# Shaping an antibody Fv against human ribosomal protein uS9

The target was human small ribosomal subunit protein uS9: PSKGPLQSVQVFGRKKTATAVAHCKRGNGLIKVNGRPLEMIEPRTLQYKLLEPVLLLGKERFAGVDIRVRVKGGGHVAQIYAIRQSISKALVAYYQKYVDEASKKEIKDILIQYDRTLLVADPRRCESKKFGGPGARARYQKSYR

The starting binder was an antibody Fv: VH: QVQLQESGPGLVKPSETLSLTCTVSGFSVSDAFVHWVRQAPGKGLEWLGVILSGGVTRYNTPFTSRLTISVDTSKNQFSLKLSSVTAADTAVYYCARQEDYYIDHWGQGTLVTVSS VL: EIVLTQSPDFQSVTPKEKVTITCRASQSVSSYLHWYQQKPDQSPKLLIKHASELLSGIPSRFSGSGSGTDFTLTINSLEAEDAATYYCQQTYSYPWTFGQGTKLEIK

Structure prediction before any mutation:
């Protein structure tokens, strides 16, 4: 193929109030979260959850991309789950847009079979968005107050 | 304290299945990735494979048809089975825990000899 | 499969001297190269992670360097207790692989 614009996608991961935005572009296998390498993200006791998408698919499947994640909101646990979802979705989206449907389906199937929450929002979080807390002043106009 | 301990028969006949158990303490098998590595007498380390916390495995290429790594969450144990063994499978077998992208804790190893 | 080739295979070394062990990867492993020490009849012990990060409790005379395909483990002033076999390991690509090992003996 001829040279073209730099291949990139942007996706979101969420858990409770934590939101992770992942930018995935053609690259050399870099994965960073808020400027730090993935393996350096605290707490260490949840590191295995962060590494799961990479270890499931193999680092070789990530070798052609750079993924940079910005995460905010929620607590440490929620952020970990948001980050892992954003990385998983980013790779699937990148393959769908710039590689081929067969490879994308293979990756998607591996991830869903292992843990559906890597790609699909937690149903409890969706139901929580329907209920705004009564009594929350300015923000209790969410779902109901 | 994180500890891993291999156990199983020290002698296995050719063509049979080598079966080992890794009993762990100080962590839950559901929260960790465990590798199996072996070392033939006088030789180097050979990576056999890994089982991830969700049960998915990756095996070294020569072993893909003969090797099974599994987990028993109720016993907090990992297992290794290697079918159709020969004398070339004689080795010290280690189970080991992964941290980050490296192995940080090793069991003491157990020698398995394949002989008639 | 990424092959790791260590050099030398064996070295007899005088105490207090500097020892250098190399590990060459058949293709880039970035910084996912780790060093282990194995004393006779013992399990391997991790010394250095990610090419250059010394583990807690490991003497400062050990150091590592390199990236990509060429890596070095250095012992700046050899002690008698450092007699062991040293292995590099890459964890960049499945299957994970070890180098063939470098045995150090004390003269």
């Amino acid at each position: 193929p001829s040279k073209g614009p730099l291949q990139s996608v942007q996706v979101f991961g969420r858990k409770k109030t934590a939101t992770a935005v992942a930018h995935c572009k053609r690259g050399n296998g870099l994965i960073k979260v808020n400027g730090r390498p993935l393996e350096m993200i605290e707490p260490r006791t949840l590191q295995y959850k962060l590494l799961e998408p990479v270890l499931l698919l193999g680092k070789e499947r990530f070798a052609g991309v750079d993924i940079r994640v910005r995460v905010k909101g929620g607590g440490h646990v929620a952020q970990i789950y948001a980050i892992r979802q954003s990385i998983s979705k980013a790779l699937v989206a990148y393959y769908q847009k710039y590689v081929d449907e067969a490879s994308k389906k293979e990756i998607k199937d591996i991830l869903i079979q292992y843990d559906r929450t890597l790609l699909v929002a937690d149903p409890r979080r969706c139901e929580s968005k329907k209920f705004g807390g009564p009594g929350a002043r300015a923000r209790y106009q969410k779902s109901y107050r | 304290q994180v500890q891993l301990q291999e156990s199983g028969p020290g002698l296995v006949k050719p063509s049979e299945t080598l079966s080992l158990t890794c009993t762990v303490s100080g962590f839950s098998v559901s929260d960790a990735f465990v590798h199996w590595v072996r070392q033939a007498p006088g030789k180097g380390l050979e990576w056999l494979g890994v089982i991830l916390s969700g049960g998915v495995t990756r095996y070294n290429t020569p072993f893909t048809s003969r090797l099974t790594i599994s987990v028993d969450t109720s016993k907090n144990q990992f297992s290794l089975k290697l079918s159709s063994v020969t004398a070339a499978d004689t080795a010290v077998y280690y189970c080991a825990r992964q941290e980050d992208y490296y192995i940080d804790h090793w069991g003491q190893g157990t020698l398995v000899t394949v002989s008639s | 499969e990424i092959v790791l080739t260590q050099s030398p295979d064996f070295q007899s070394v005088t105490p207090k001297e500097k020892v250098t062990i190399t590990c060459r990867a058949s293709q880039s492993v970035s910084s996912y190269l780790h060093w282990y020490q194995q004393k006779p009849d013992q399990s391997p012990k991790l010394l250095i992670k990610h090419a250059s990060e010394l583990l807690s409790g490991i003497p400062s005379r050990f150091s590592g360097s390199g990236s990509g395909t060429d890596f070095t483990l250095t012992i700046n002033s050899l002690e008698a207790e450092d007699a062991a076999t040293y292995y590099c390991q890459q964890t960049y690509s499945y299957p994970w692989t070890f180098g063939q090992g470098t045995k150090l003996e004390i003269k």

The site was largely helical, with a hydrophobic patch formed by Tyr48, Leu51, Val54, Leu55, Leu56 and Tyr114. Its charged residues were Glu39, Arg44, Glu52, Lys59 and Glu60.

Binder residues carry H: or L: for the heavy or light chain, and target residues have no prefix. Numbering is sequential along each chain. All structures and outcomes came from computational prediction of the interface, not from measurement. Each round altered the template, meaning the best design so far.

## Round 1: H:D100Y

H:Asp100 in CDR-H3 lay against the like-charged Glu39, and its backbone hydrogen-bonded to Gln47. With H:D100Y applied, predicted binding was maintained, and the template stayed. Tyrosine touched both residues, but lost contacts at H:Phe33 and H:Leu52 may have offset any relief from repulsion.

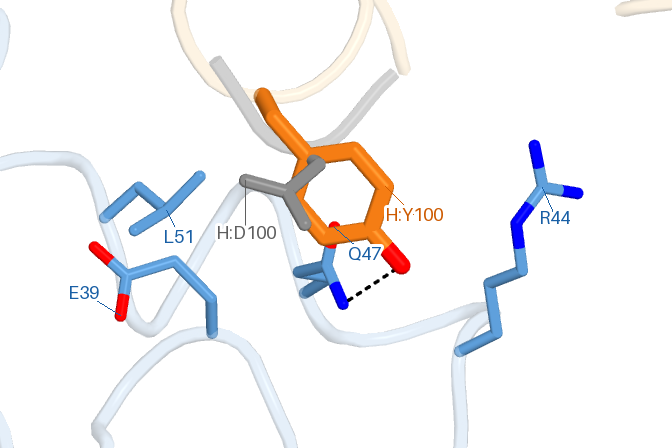
H:D100Y near Glu39 and Gln47, with the old side chain gray, the new one orange and target residues blue. In every panel, a dashed line is a polar contact in that particular model; the text follows the consensus of the predictions, so the two can differ.

## Round 2: H:Y101L

H:Tyr101 in CDR-H3 touched Glu39, Leu51, Val54, Leu55 and Lys59. Following H:Y101L, the modelled complex was far less stable. No reliable pose emerged, suggesting that this template depended on the ring's broad reach.

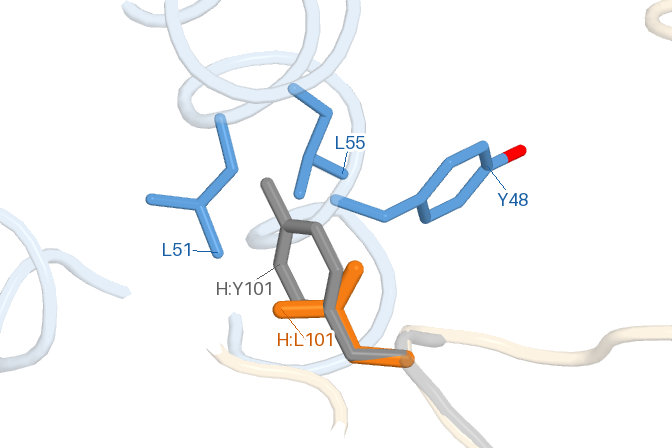
H:Y101L with Tyr48, Leu51 and Leu55, the old binder overlaid on the new pose.

## Round 3: L:Y92M

L:Tyr92 in CDR-L3 rested on Lys59. Predicted binding by the L:Y92M variant resembled that of the template, which was retained. Methionine only grazed Lys59, Glu60 and Ala63, so the ring had probably contributed little here.

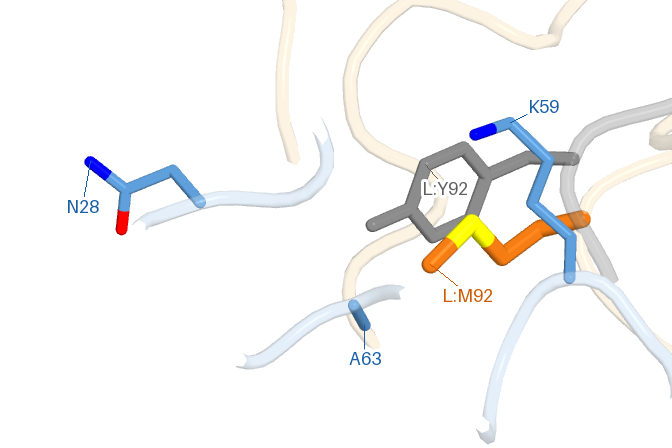
L:Y92M beside Lys59 and Ala63.

## Round 4: H:G54Y

H:Gly54 in CDR-H2 hydrogen-bonded to Tyr114 through its backbone. In the H:G54Y variant, the binder's predicted hold was far weaker. The binder could not be placed with confidence; perhaps the loop needed glycine's small size or backbone freedom.

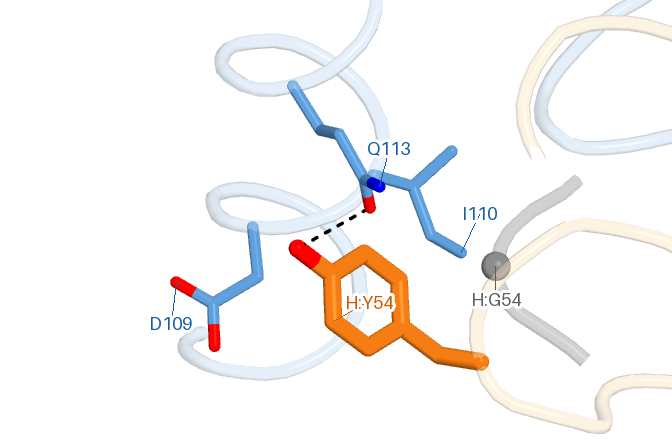
H:G54Y with Asp109, Ile110 and Gln113, the old binder overlaid.

## Round 5: L:Y92F

This change removed the hydroxyl from L:Tyr92, which lay against Lys59. With L:Y92F applied, computed binding was maintained, and the template stayed. Phenylalanine kept the contact, suggesting that the hydroxyl was dispensable.

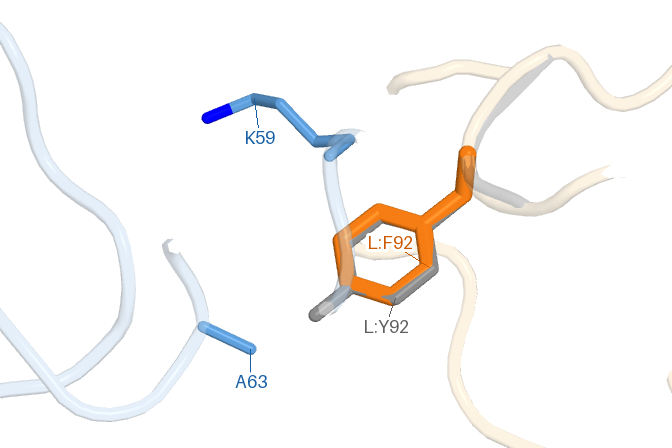
L:Y92F with Lys59 and Ala63, the old binder overlaid.

## Round 6: H:V56W

H:Val56 in CDR-H2 sat against Leu56 and Tyr114. Following H:V56W, the modelled complex was far more stable, and this variant became the template. Tryptophan kept the same partners, and its broad indole probably covered them more fully. Elsewhere, H:Leu52 reached Tyr114 and the light chain gained hydrogen bonds to Glu39 and Glu60.

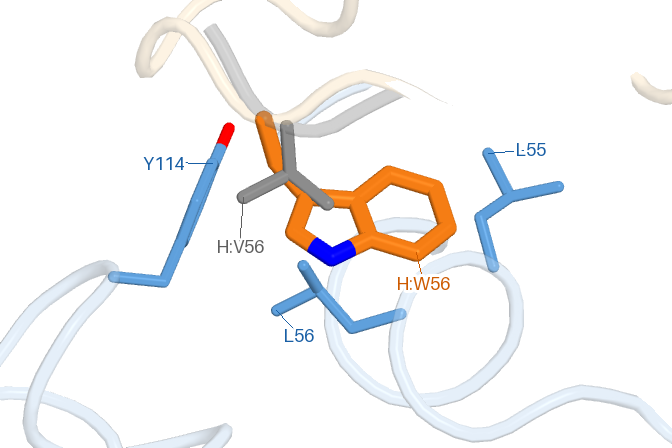
H:V56W beside Leu55, Leu56 and Tyr114.

## Round 7: H:D31T and H:E99D

H:Asp31 in CDR-H1 touched and hydrogen-bonded to Tyr48, while H:Glu99 in CDR-H3 formed a salt bridge with Arg44. Predicted binding by the double variant trailed far behind the template's, with no dependable pose. The shorter acid may have reached Arg44 poorly, but neither change was isolated.

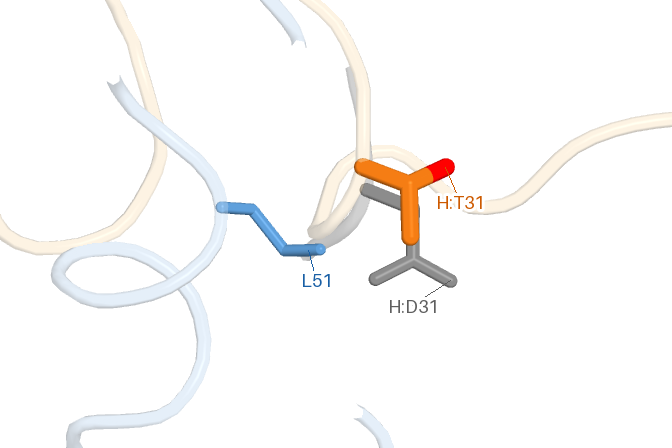
H:D31T with Leu51, the old binder overlaid.

## Round 8: H:L52Y, H:W56V, H:Y101L and L:Y92F

In CDR-H2, H:Leu52 touched Leu55 and shared Leu56 and Tyr114 with H:Trp56. H:Tyr101 reached from Glu39 to Lys59, which L:Tyr92 also met. In this variant, the predicted hold was far weaker. The pose shifted, H:Leu101 touched only Leu55, and H:Asp31 left Tyr48. Removing the tryptophan probably contributed, though the four effects could not be separated.

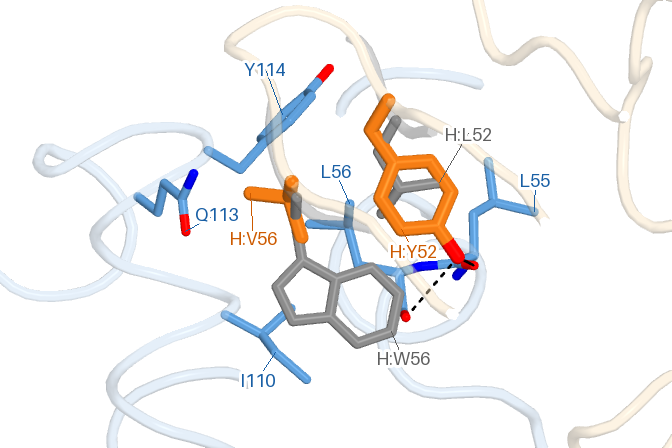
H:L52Y and H:W56V with Leu56, Ile110 and Tyr114, the old binder overlaid.

## Round 9: L:Y94W

L:Tyr94 in CDR-L3 hydrogen-bonded to the backbone of Leu55. With L:Y94W applied, predicted binding was slightly enhanced, and the change was carried forward. Tryptophan preserved the bond and also pressed against Leu55, a likely source of the small gain.

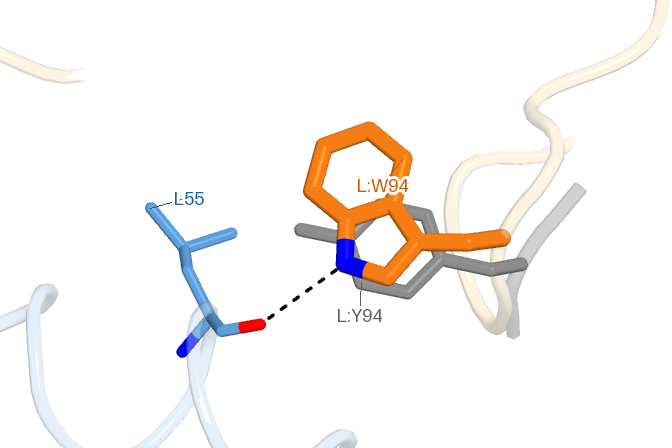
L:Y94W beside Leu55.

## Round 10: H:D100Y

H:Asp100 still lay against Glu39, its backbone bonded to Gln47. Following H:D100Y on this template, the modelled complex was less stable. The ring met Leu38, Glu39, Gln47 and Leu51, but CDR-H2 lost contacts with Tyr48, Glu52 and Leu55, which apparently outweighed the local gain.

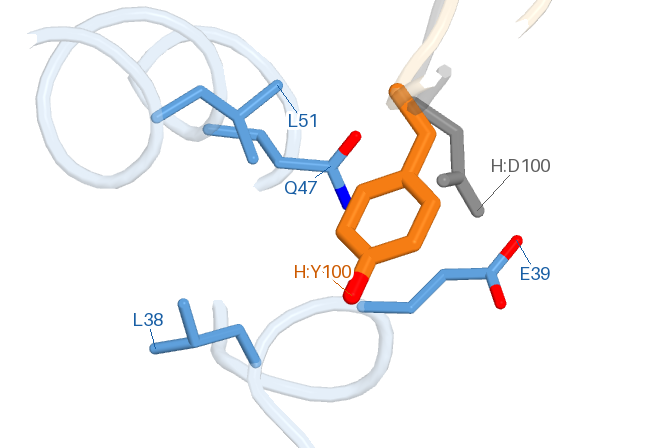
H:D100Y among Leu38, Glu39, Gln47 and Leu51.

## Round 11: H:D100Y and L:Y92F

These changes replaced H:Asp100, beside Glu39 and Gln47, and L:Tyr92, on Lys59. Predicted binding by the variant trailed that of the template. L:Phe92 made backbone hydrogen bonds with Lys59 and Glu60. H:Tyr100 bonded to Arg44, while H:Glu99 lost its salt bridge to that residue, a plausible cost.

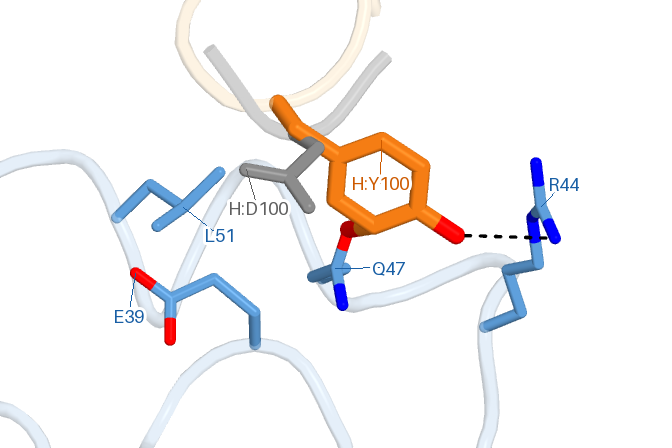
H:D100Y near Glu39, Arg44 and Gln47.

## Round 12: H:S53R

H:Ser53 in CDR-H2 touched Tyr48 and hydrogen-bonded to Glu52 and Tyr114. In the H:S53R variant, the computed hold was weaker. Arginine formed salt bridges with Glu52 and Asp115 but also approached Lys49 and Arg84. Repulsion, along with contacts lost by H:Gly54 and H:Tyr101, probably outweighed the new pairs.

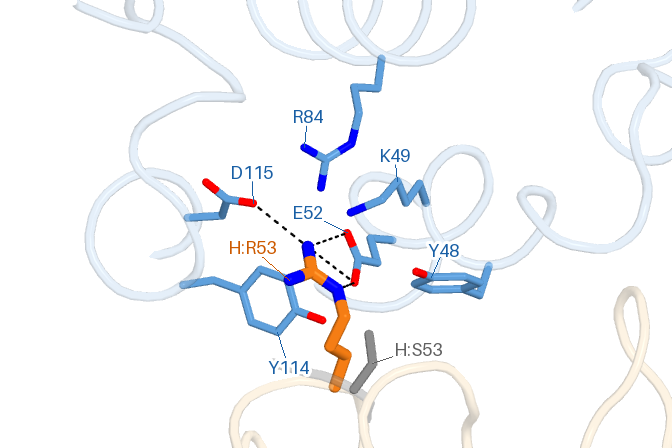
H:S53R among Lys49, Glu52, Arg84 and Asp115.

## Round 13: H:L52Y

H:Leu52 nestled against Leu55, Leu56 and Tyr114. With H:L52Y applied alone, predicted binding was greatly reduced. Tyrosine hydrogen-bonded to Glu52 but left Leu55, the pose shifted, and H:Asp31 lost Tyr48. The rigid ring was probably too bulky for the original arrangement.

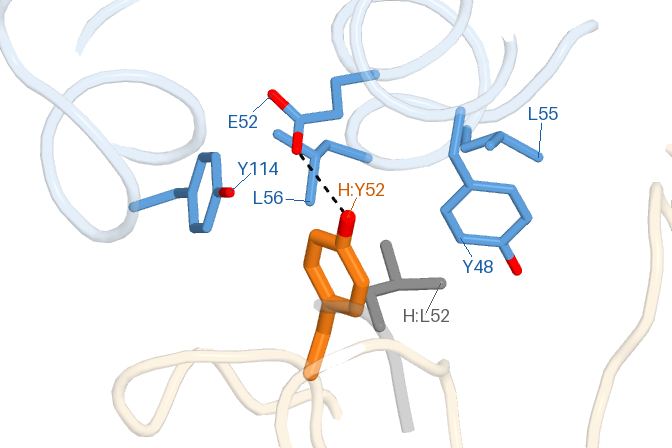
H:L52Y among Tyr48, Glu52, Leu56 and Tyr114.

## Round 14: H:D31N, H:L52F, H:E99D and L:W94Y

H:Asp31 contacted Tyr48, H:Leu52 touched Leu55, Leu56 and Tyr114, H:Glu99 paired with Arg44, and L:Trp94 lay on Leu55. Following the four changes, the modelled complex was far less stable. Each position kept its partners, although L:Tyr94 retained only its hydrogen bond. The contacts did not explain so large a drop.

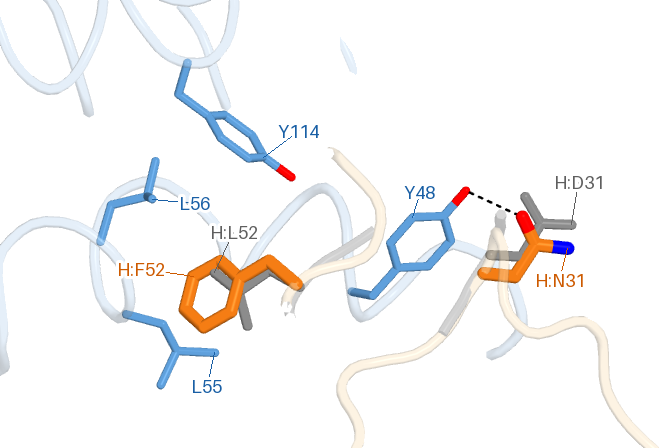
H:L52F and H:D31N with Tyr48, Leu55, Leu56 and Tyr114.

## Round 15: H:D31T, H:D100Y, H:Y101L and L:Y92F

H:Asp31 bonded to Tyr48, H:Asp100 adjoined Glu39, H:Tyr101 spanned the patch around Leu51, and L:Tyr92 touched Lys59. Predicted binding by this variant slightly surpassed that of the template, and all four changes were adopted.

H:Tyr100 now covered Leu38, Glu39 and Leu51, while H:Leu101 covered Val54 and Leu55. H:Thr31 stayed against Tyr48, L:Phe92 made backbone bonds with Lys59 and Glu60, and framework residue L:Lys49 paired with Glu39. The ring at H:100 plausibly took over part of the work of H:Tyr101, which would explain why changes that had not helped singly were tolerated together. No single change could be credited.

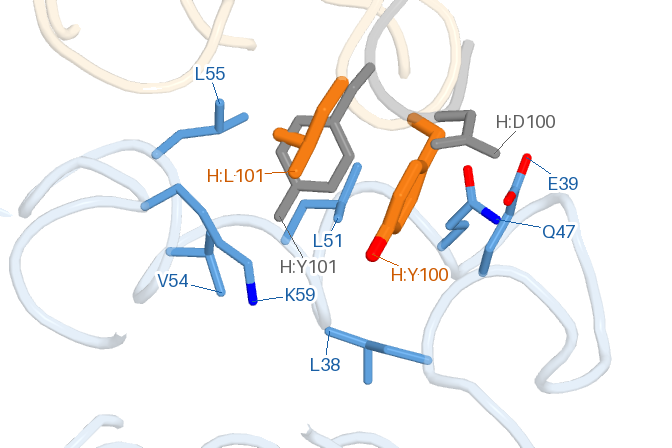
H:Y101L and H:D100Y with Leu38, Glu39, Leu51, Val54 and Leu55.

## Round 16: L:H50R

L:His50 in CDR-L2 only brushed Glu39. In the L:H50R variant, the predicted hold was essentially unchanged, so histidine stayed. Arginine formed a salt bridge with Glu39, perhaps adding little because L:Lys49 already supplied one.

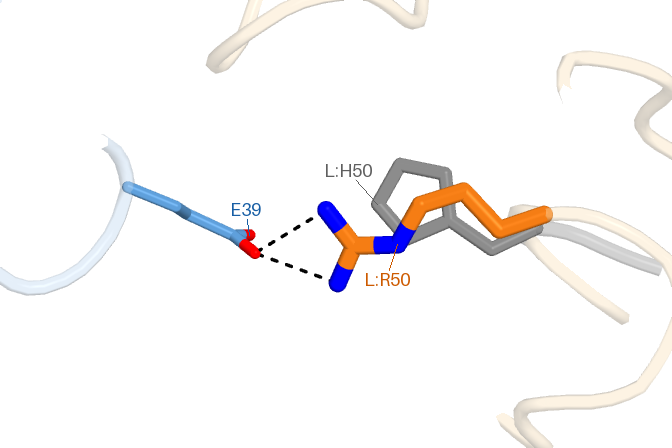
L:H50R beside Glu39.

## Round 17: H:L52M and L:Y32E

H:Leu52 now touched Leu55 and Leu56, while L:Tyr32 in CDR-L1 leaned on Lys59. With both changes applied, predicted binding was enhanced, and both were kept. Methionine added contacts with Glu52 and Tyr114, and L:Glu32 formed a salt bridge with Lys59. Flexible packing, charge pairing or both may have been responsible.

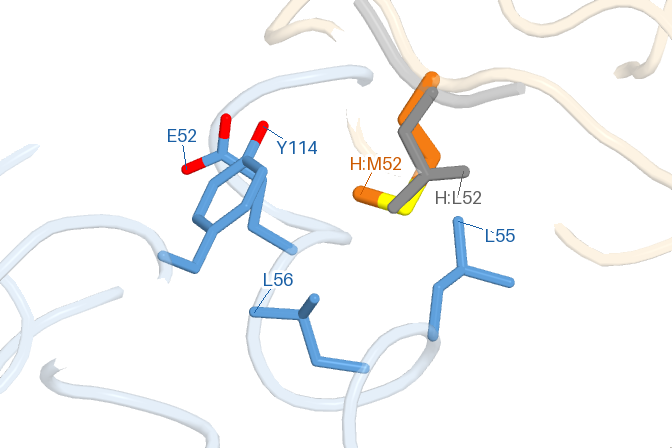
H:L52M among Glu52, Leu55, Leu56 and Tyr114.

## The resulting design

Round 17 gave the best design overall: VH: QVQLQESGPGLVKPSETLSLTCTVSGFSVSTAFVHWVRQAPGKGLEWLGVIMSGGWTRYNTPFTSRLTISVDTSKNQFSLKLSSVTAADTAVYYCARQEYLYIDHWGQGTLVTVSS VL: EIVLTQSPDFQSVTPKEKVTITCRASQSVSSELHWYQQKPDQSPKLLIKHASELLSGIPSRFSGSGSGTDFTLTINSLEAEDAATYYCQQTFSWPWTFGQGTKLEIK

It carried H:D31T, H:L52M, H:V56W, H:D100Y, H:Y101L, L:Y32E, L:Y92F and L:Y94W. Its interface was confidently modelled, and its predicted binding far exceeded that of the starting Fv.

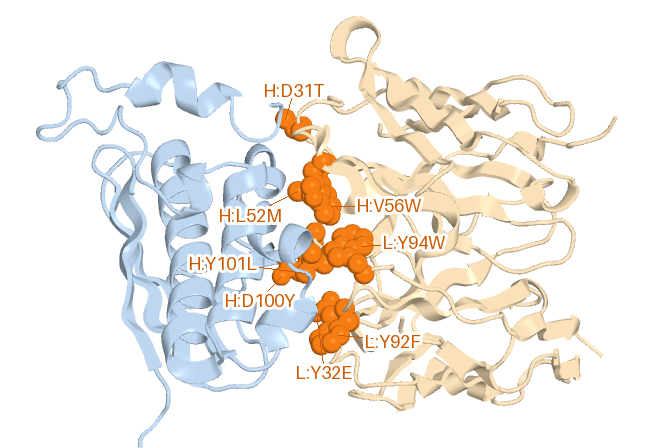
The whole final complex, with the target pale blue, the binder pale orange and changed side chains as orange spheres.

## What uS9 wants from a binder

The predictions favored broad nonpolar coverage of Leu55, Leu56 and Tyr114. Tryptophan at H:56 gave the clearest single gain, and tryptophan at L:94 a slight one. H:52 suited leucine or methionine. CDR-H3 did best with one tyrosine reaching Leu51, either at H:101 or at H:100 with leucine beside it.

Around this core, the favored design paired H:Glu99 with Arg44, L:Lys49 with Glu39 and L:Glu32 with Lys59, and kept small polar residues at H:31 and H:53 against Tyr48. L:92 tolerated tyrosine, phenylalanine or methionine.

The predictions disfavored tyrosine at H:54, arginine at H:53 and leucine at H:101 without a ring at H:100. Every variant with an aromatic residue at H:52 or aspartate at H:99 also fared far worse, although only H:L52Y was isolated. New salt bridges or extra packing did not reliably improve predicted binding when established contacts were lost in exchange.